Minibinder variants against 5'-nucleotidase SurE

The binder covers a patch of 5'-nucleotidase SurE from Eubacteriales made of exposed strands, their neighboring loops and one side of a helix. All structures and binding outcomes here are computed, not measured.

Target sequence: MNILVTNDDGIRAAGIRALVQALSGAADVFVCAPDSQRSGKSHSLSITESVSVMPARMPGAASAFETTGSPADCVKLGLQLAEEAGMPIDMVYAGINLGGNIGCDTHYSGTVGAAMEGAFFGLPSVAVSVESMNGSHDIRHFGMACELALRALEEAPKLPPGTILNINTPDIPREELQGVRLTRLGHRYYNDTFRRQPDGSYRLGGSPHRVKEDDPEGLDVTAVRSGWASVTPIHYDYTDYSSFDIVRDWVSGDRDPE

Starting minibinder, 83 residues: RRFRYYDDDKNYKMSEKLIKVFKAFLKNTFESQGFEGAKLVDDLSREEAQEFFNLLFDVVEEKGRYLTAEEFVEEFEKFLRER

In silico complex, binder last:
């Protein structure tokens, strides 16, 4: 099984190293990741600019390349490089991100965006992130994320085309984890507003909403903040089929009156 | 811009899969430049592929930037002359 691994944090980040080590015993891992000189933004592509590609050393990987492109560019390039070598990719992983990608953050995530790019190619795809529980980017606990990434090797291919697994684990010791939950994306997870600074500039500020004591909706935000690993299947089809009846009445009933 | 590769990485031994991907990458890069010597990539021994792989990191570190496709060709031509 040939697996493409990329990330948002760059090829030298701790999370991708942990992911490659975790998967290398079970699969052939092909890395293509940003050099960290270009910031990824959501599911962005380098449309008007060329990207540079350079071989890289990554212990545990069957091959590794770094690029000046976005995480999504890395998926496109990595799939192409492996195909041209006669070793087509079977699955795409993005991670492990140093920081969670839950709720509305998924729409801004280069990690989720890279996994979605894999899904655009019709491949089983997995995004893996570890959420800081104290606001620090010093993520230390990759164990459950790695375990779930390994399980996803068998489980993600069972999903319909166009659906990815979005895995988030809290940055806490393994023995403090409550367990693993199937979740949906949270709502209004952050309340960010621009705050005027003393120098007249504006800084985006806000904090997470408090964790609810009761979570009947099974939200990823609540699960992770409460010490659960969160697994959420998400898909790229933005069509809201539940709204068709409302829109259909307008479109069909609003035809030219005589 | 800093491109640092640790000396311990020079003991990094390419797998057969890495050699295959590396050779495919080189051939495609060279063909994009119209370099007729692109097919000579297939003739590299394991030892020569390893040596050229390691050489590229030294070249990138010295230049302080990534290589262009033309520069990959130039380094390969130089490598062939000196082997």
């Amino acid at each position: 099984m040939n697996i493409l691994v990329t990330n948002d944090d760059g090829i030298r980040a701790a999370g991708i190293r942990a992911l490659v080590q975790a998967l290398s015993g079970a699969a052939d891992v092909f890395v293509c990741a940003p050099d960290s000189q270009r910031s990824g933004k959501s599911h962005s592509l380098s449309i008007t600019e060329s990207v540079s590609v350079m071989p890289a050393r990554m212990p545990g990987a069957a091959s590794a390349f770094e690029t000046t492109g976005s995480p999504a560019d890395c998926v496109k390039l990595g799939l192409q490089l492996a195909e041209e070598a006669g070793m087509p990719i079977d699955m795409v992983y993005a991670g492990i991100n140093l920081g969670g990608n839950i709720g509305c953050d998924t729409h801004y995530s280069g990690t989720v965006g890279a996994a979605m790019e894999g899904a655009f190619f019709g491949l089983p795809s997995v995004a893996v992130s570890v959420e800081s529980m104290n606001g620090s980017h010093d993520i230390r606990h990759f164990g459950m994320a790695c375990e779930l990434a390994l399980r996803a090797l068998e489980e993600a291919p069972k999903l319909p085309p166009g659906t990815i697994l979005n895995i988030n684990t809290p940055d806490i010791p393994r023995e403090e984890l409550q367990g693993v939950r199937l979740t949906r994306l949270g709502h209004r997870y952050y309340n960010d507003t621009f705050r005027r600074q003393p120098d007249g500039s504006y800084r985006l500020g806000g904090s997470p909403h408090r964790v609810k004591e009761d979570d009947p909706e099974g939200l990823d935000v609540t699960a992770v903040r409460s010490g659960w690993a969160s697994v959420t299947p998400i898909h790229y089809d933005y069509t809201d089929y539940s709204s068709f009846d409302i829109v259909r009445d307008w479109v069909s009933g609003d035809r030219d009156p005589e | 811009r800093r491109f640092r590769y640790y000396d311990d990485d020079k003991n990094y031994k390419m797998s057969e899969k890495l050699i295959k991907v590396f050779k495919a990458f080189l051939k495609n890069t060279f063909e994009s430049q119209g370099f007729e010597g692109a097919k000579l990539v297939d003739d590299l021994s394991r030892e020569e592929a390893q040596e050229f792989f390691n050489l590229l990191f030294d070249v990138v570190e010295e230049k302080g930037r990534y290589l262009t496709a033309e520069e990959f060709v130039e380094e390969f031509e130089k490598f062939l002359r000196e082997r």

Each variant is built on and compared with the current lead, initially the starting design. All replacements are in the binder.

1. F25R with F57W appears, in the prediction, to impair binding severely. In the lead, binder Phe25 in helix 2 lies on target Val53, Pro55 and Phe65, and binder Phe57 in helix 4 covers target Pro55, Ala56 and Arg57. The variant finds no reliable placement. A charge on a nonpolar patch or an oversized ring could each be responsible.

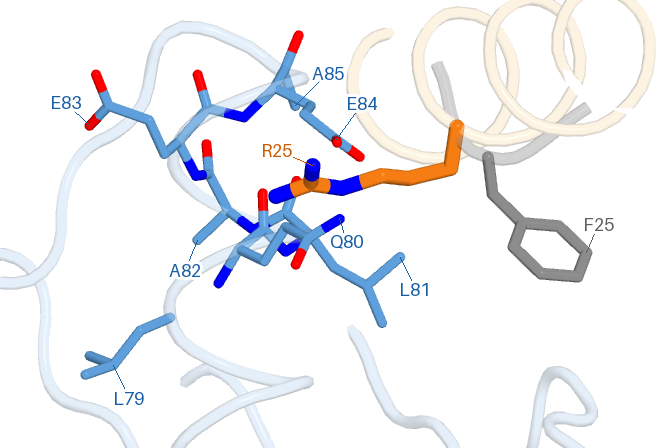
F25R laid onto the earlier design's pose near target Leu79 to Ala85, with the old side chain gray, the new one orange and target residues blue. Dashes in these pictures mark polar contacts in a single prediction; only those that persist from model to model count as bonds in the text.

2. Annotation for Y12M with F57I: predicted to be strongly affinity-reducing. Binder Tyr12, in a loop, rests against target Arg57, Met58 and Pro59, so both replacements remove aromatic rings near target Arg57. No dependable complex emerges, and their effects cannot be separated.

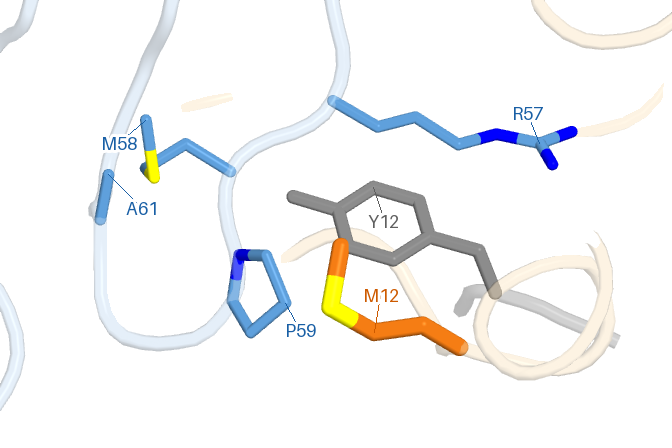
Y12M with target Arg57, Met58, Pro59 and Ala61.

3. Scored the A24S, F57L variant; the computed verdict is highly detrimental. Serine puts a hydroxyl where binder Ala24 meets target Ala85, and leucine keeps position 57 nonpolar but gives up its flat ring. The docking becomes uncertain. Phe57 is a recurring suspect, though never replaced alone.

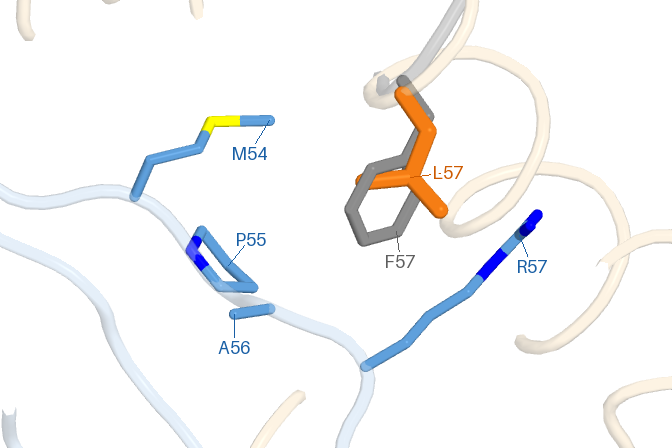
F57L with target Met54 to Arg57.

4. The R1N, F53Q variant's modelled grip on the target is looser than before. Binder position 1 makes no lasting contact with either side chain. In helix 4, binder Phe53 packs against target Pro55 and Arg57, whereas glutamine only hydrogen-bonds to Arg57. Binder Asp9 also loses its salt bridge to that arginine. The new bond may be poor compensation for the lost nonpolar cover.

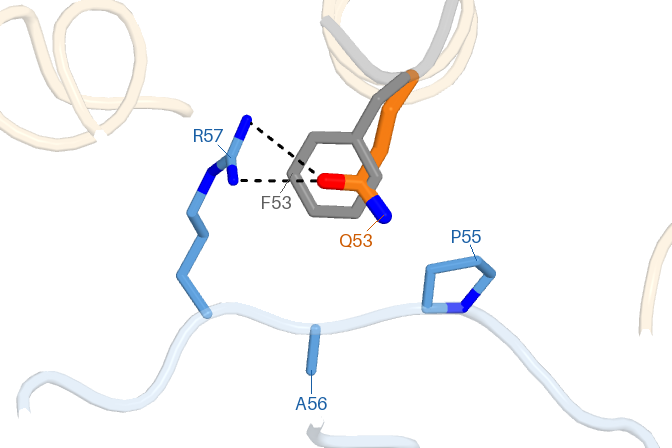
F53Q with target Pro55, Ala56 and Arg57.

5. Per the model, K10W with A24M probably lowers affinity sharply. Binder Lys10 in helix 1 has no persistent target contact, while binder Ala24 sits against target Ala85. Methionine may crowd that helix-to-helix contact, but with no trustworthy pose the tryptophan cannot be ruled out.

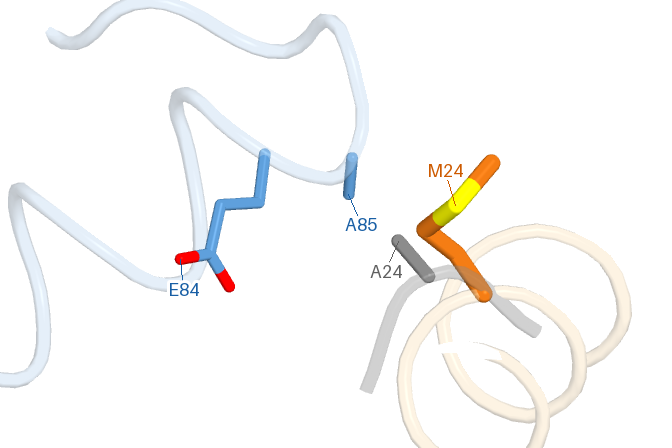
A24M with target Glu84 and Ala85.

6. Y12M with N28L is predicted to be favorable for binding. Binder Met12 keeps the contact with target Arg57 but lets go of Met58 and Pro59. In helix 2, binder position 28 trades a hydrogen bond to target Glu84 for leucine packing against Gln80, and binder Ala24 now also meets Glu84. Nonpolar contact along these side-chain stems may be worth more than an exposed hydrogen bond. Tolerance of Met12 here also points toward F57I as the problem in variant 2. This variant becomes the current lead.

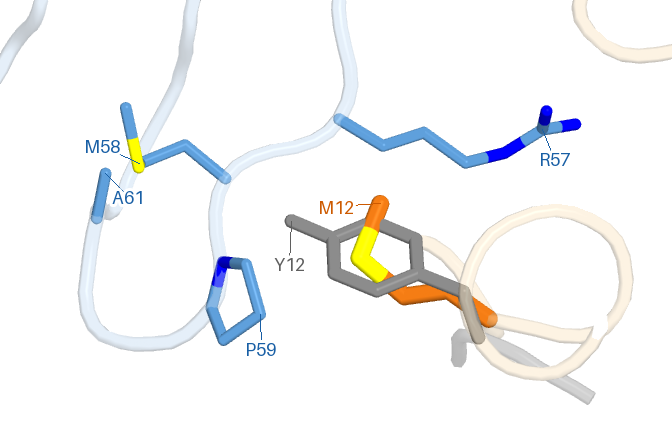
Y12M with target Arg57, Met58, Pro59 and Ala61.

7. K17A with F57N appears to impair predicted binding badly. Binder Lys17 in helix 2 forms a salt bridge with target Asp28 and lies along Ala62 and Met87. Alanine has neither its charge nor its reach, and asparagine puts a polar group in place of the ring over target Pro55. No convincing binding mode remains, and either loss could account for that.

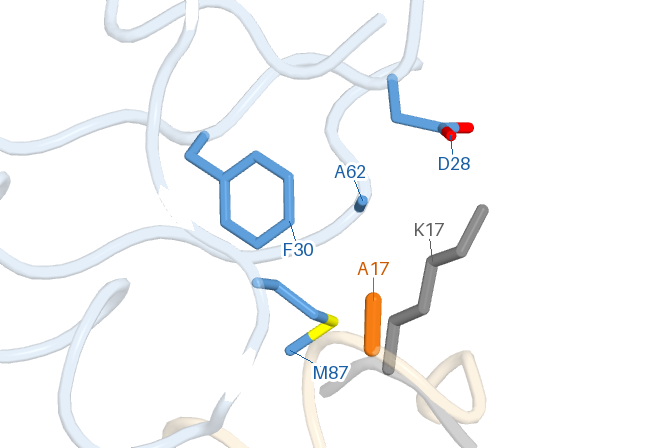
K17A with target Asp28, Phe30, Ala62 and Met87.

8. Annotation for R2K with Y6D: affinity-enhancing in the calculation. In the binder's opening loop, Arg2 forms a salt bridge with target Asp35 and Tyr6 grazes target Arg17. Neither new residue holds a consistent contact here, and binder Lys10, Phe53 and Asn54 lose their contacts with target Arg57. The contacts do not explain the gain. Both replacements enter the current lead.

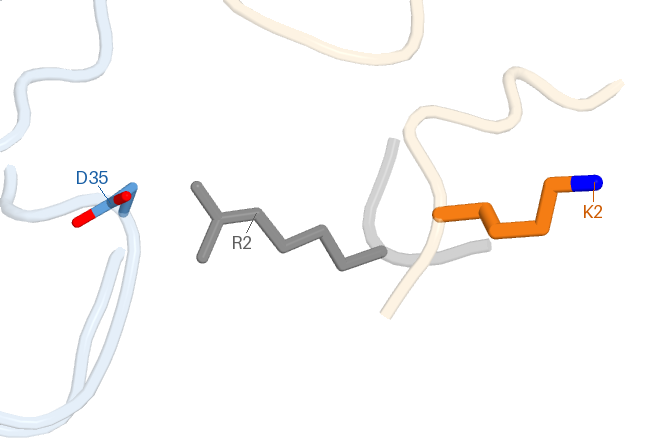
R2K with target Asp35.

9. Scored the L18M, A24V variant; the predicted verdict is detrimental. In helix 2, binder Met18 keeps leucine's contact with target Ser63 and adds packing and a backbone hydrogen bond with Ala62. Binder Val24 meets target Glu84 and Ala85, as alanine does, but binder Leu28 comes off target Gln80. The branched valine may nudge the helix out of place.

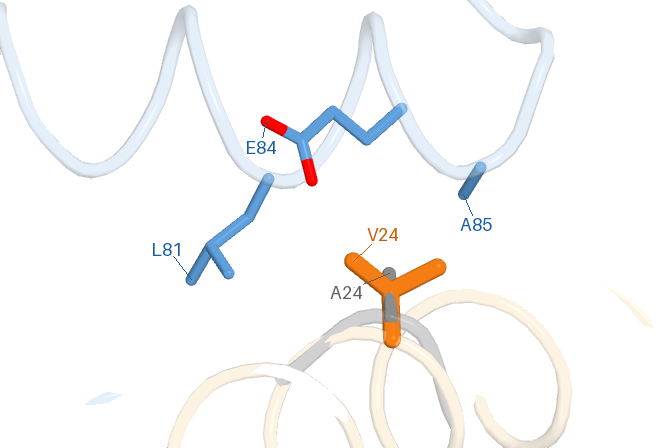
A24V with target Leu81, Glu84 and Ala85.

10. The D9E, K17S variant's computed grip is far looser than before. Binder Asp9 in helix 1 packs against target Arg57 and forms a salt bridge with it in the current lead, whereas glutamate leaves only a backbone hydrogen bond. Binder Ser17 still touches target Ala62 and Met87 but loses Asp28. The missing charge pairs are a plausible cause, and binder Leu28 also leaves target Gln80.

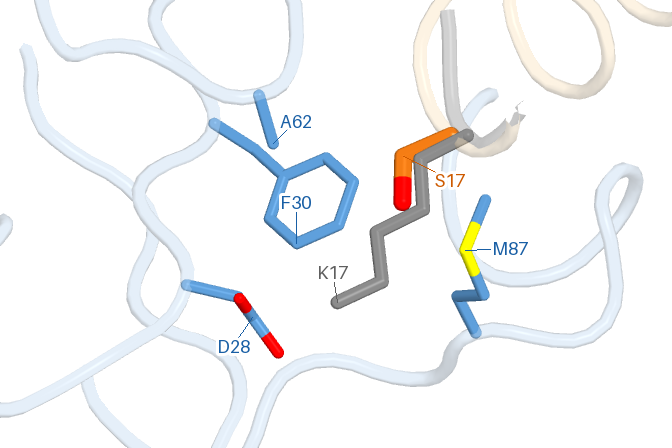
K17S with target Asp28, Phe30, Ala62 and Met87.

11. Per the model, E16D with L18Q probably lowers affinity a great deal. Binder position 16 stays out of regular contact. Binder Gln18 gives up leucine's contact with target Ser63, touching Ala62 and hydrogen-bonding to the Ala61 backbone instead. Further along helix 2, binder Lys20, Ala24 and Leu28 lose target Met87, Glu84 and Gln80 respectively, suggesting that the helix sits less well.

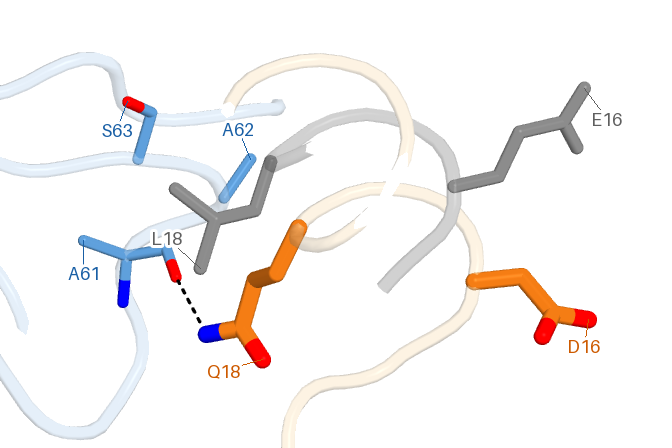
L18Q and E16D with target Ala61, Ala62 and Ser63.

12. M12V with Y66R is expected to be very unfavorable for binding. The shorter binder Val12 only brushes target Arg57. Binder Tyr66, in a loop, spans target Asp35, Ser52, Met54, Glu66 and Thr68 and hydrogen-bonds to Glu66. Arginine gains a salt bridge to Asp35 but loses Ser52 and Glu66. A flexible charged chain may fit this site less well than a broad ring, even with acids nearby.

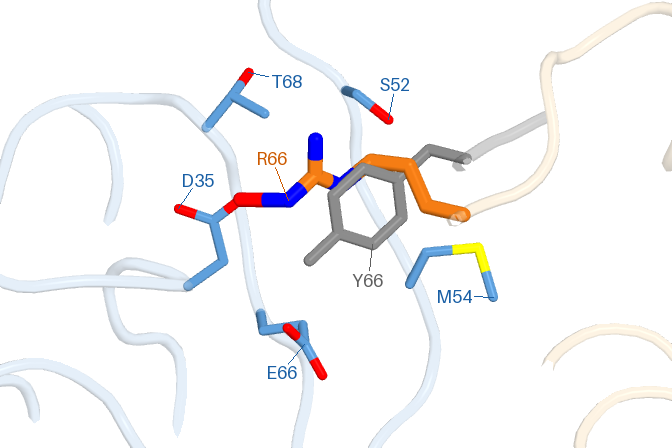
Y66R with target Asp35, Ser52, Met54, Glu66 and Thr68.

13. V21F with L28I appears to impair binding in the model. Binder Val21 in helix 2 nestles among target Phe30, Ser63, Phe65 and Ala85, and phenylalanine extends this to Leu81, Ala82 and Met87. Binder Ile28 keeps target Gln80 and Glu84 and adds Leu81. The added contacts do not explain the decline, though an overfilled hollow might.

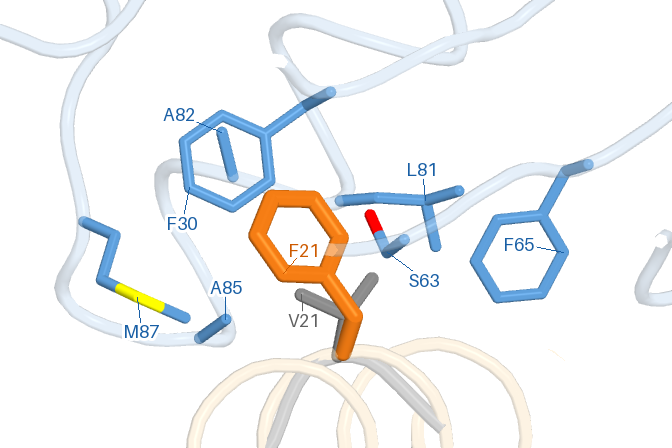
V21F with target Phe30, Ser63, Phe65, Leu81, Ala82, Ala85 and Met87.

14. Annotation for K10R with F72Y: predicted to be affinity-enhancing. Binder Arg10, like lysine, has no stable target partner. In helix 5, binder Phe72 only skims target Val53 and Met54, while tyrosine hydrogen-bonds to the Val53 backbone. Binder Asp8 also gains contact with target Arg57. A hydroxyl meeting an exposed strand backbone is an appealing explanation, though F72Y is not tested alone. Both replacements pass into the current lead.

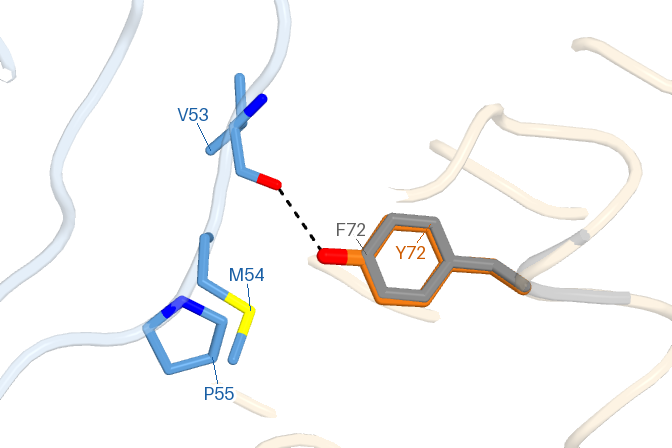
F72Y with target Val53, Met54 and Pro55.

15. Scored the L18A, Y66Q variant; the modelled verdict is strongly detrimental. Binder Ala18 still touches target Ser63, with less nonpolar bulk. Binder Gln66 keeps target Met54 and the hydrogen bond to Glu66 but loses Asp35, Ser52 and Thr68. Binder Asp8 and Asp9 also leave target Arg57. Together with variant 12, this suggests that a polar bond cannot stand in for the tyrosine's breadth.

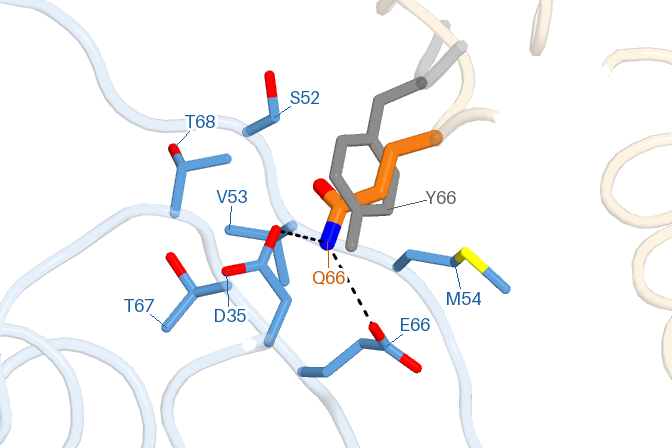
Y66Q with target Asp35, Ser52 to Met54 and Glu66 to Thr68.

16. The F22M, F53Y variant's predicted grip is about as tight as before. Binder Met22 in helix 2 keeps phenylalanine's contact with target Pro55 and also reaches Phe65. Binder Tyr53 stays on Pro55. Unlike the glutamine in variant 4, both preserve nonpolar cover there, which may be why they are tolerated. The current lead is retained.

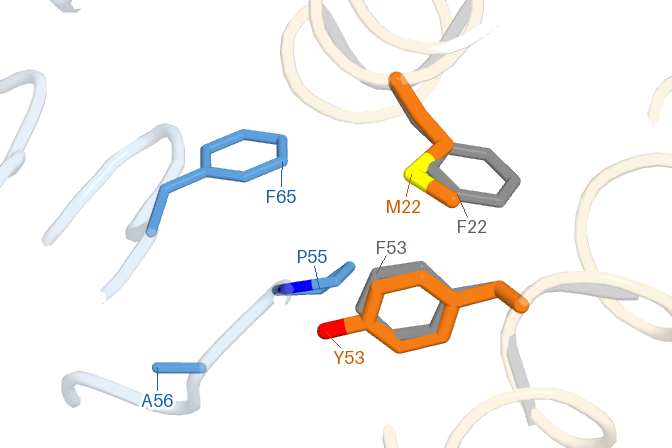
F22M and F53Y with target Pro55, Ala56 and Phe65.

17. Per the model, Y5F with K20P probably leaves affinity about the same. Binder Tyr5, in the opening loop, lightly touches target Met54 and Glu66, while phenylalanine settles against Met54. Binder Pro20 keeps lysine's contact with target Met87 and adds Ala85. Proline's usual cost within a helix may offset the extra packing. Neither replacement is kept.

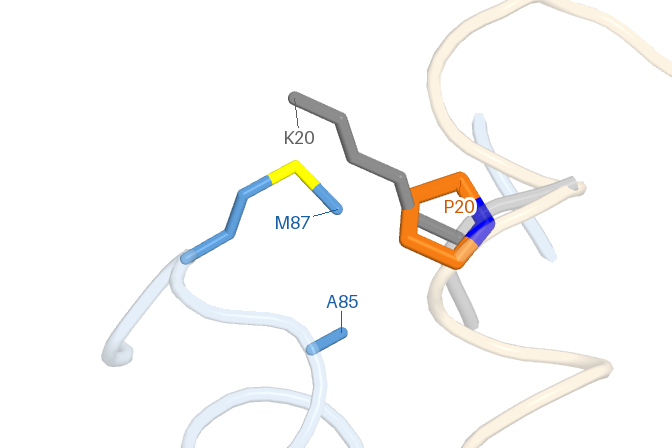
K20P with target Ala85 and Met87.

The best design overall is variant 14, predicted to bind far better than the starting design, with a confidently modelled interface. It carries R2K, Y6D, K10R, Y12M, N28L and F72Y, and in this complex binder Lys2 does form a salt bridge with target Asp35.

Final sequence: RKFRYDDDDRNMKMSEKLIKVFKAFLKLTFESQGFEGAKLVDDLSREEAQEFFNLLFDVVEEKGRYLTAEEYVEEFEKFLRER

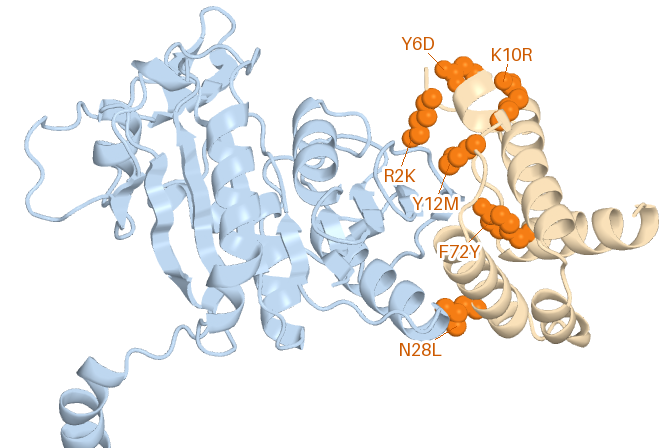
The whole final complex, with the target pale blue, the binder pale orange and side chains that differ from the start as orange spheres.

The predictions favor nonpolar cover over the target's Val53, Met54, Pro55 and Phe65, supplied by binder Phe22, Phe25, Phe53, Phe57 and Val60. Methionine at 22 with tyrosine at 53 is tolerated. Along binder helix 2, they favor leucine at 18, a compact Val21 near target Phe30, a small Ala24 against target Ala85, and Leu28 against target Gln80 and Glu84. Around this core, they favor a long cation at binder position 17 for target Asp28, Asp9 and Met12 beside target Arg57, a broad Tyr66 bonded to target Glu66, and Tyr72 reaching the target's Val53 backbone.

Since replacements come in pairs, individual effects remain inferences. On that basis, the predictions argue against replacing binder Phe57, Tyr66 or Ala24, shortening Lys17, enlarging Val21, or putting strongly polar side chains at 18, 25 or 53. Extra contacts alone do not reliably improve predicted binding.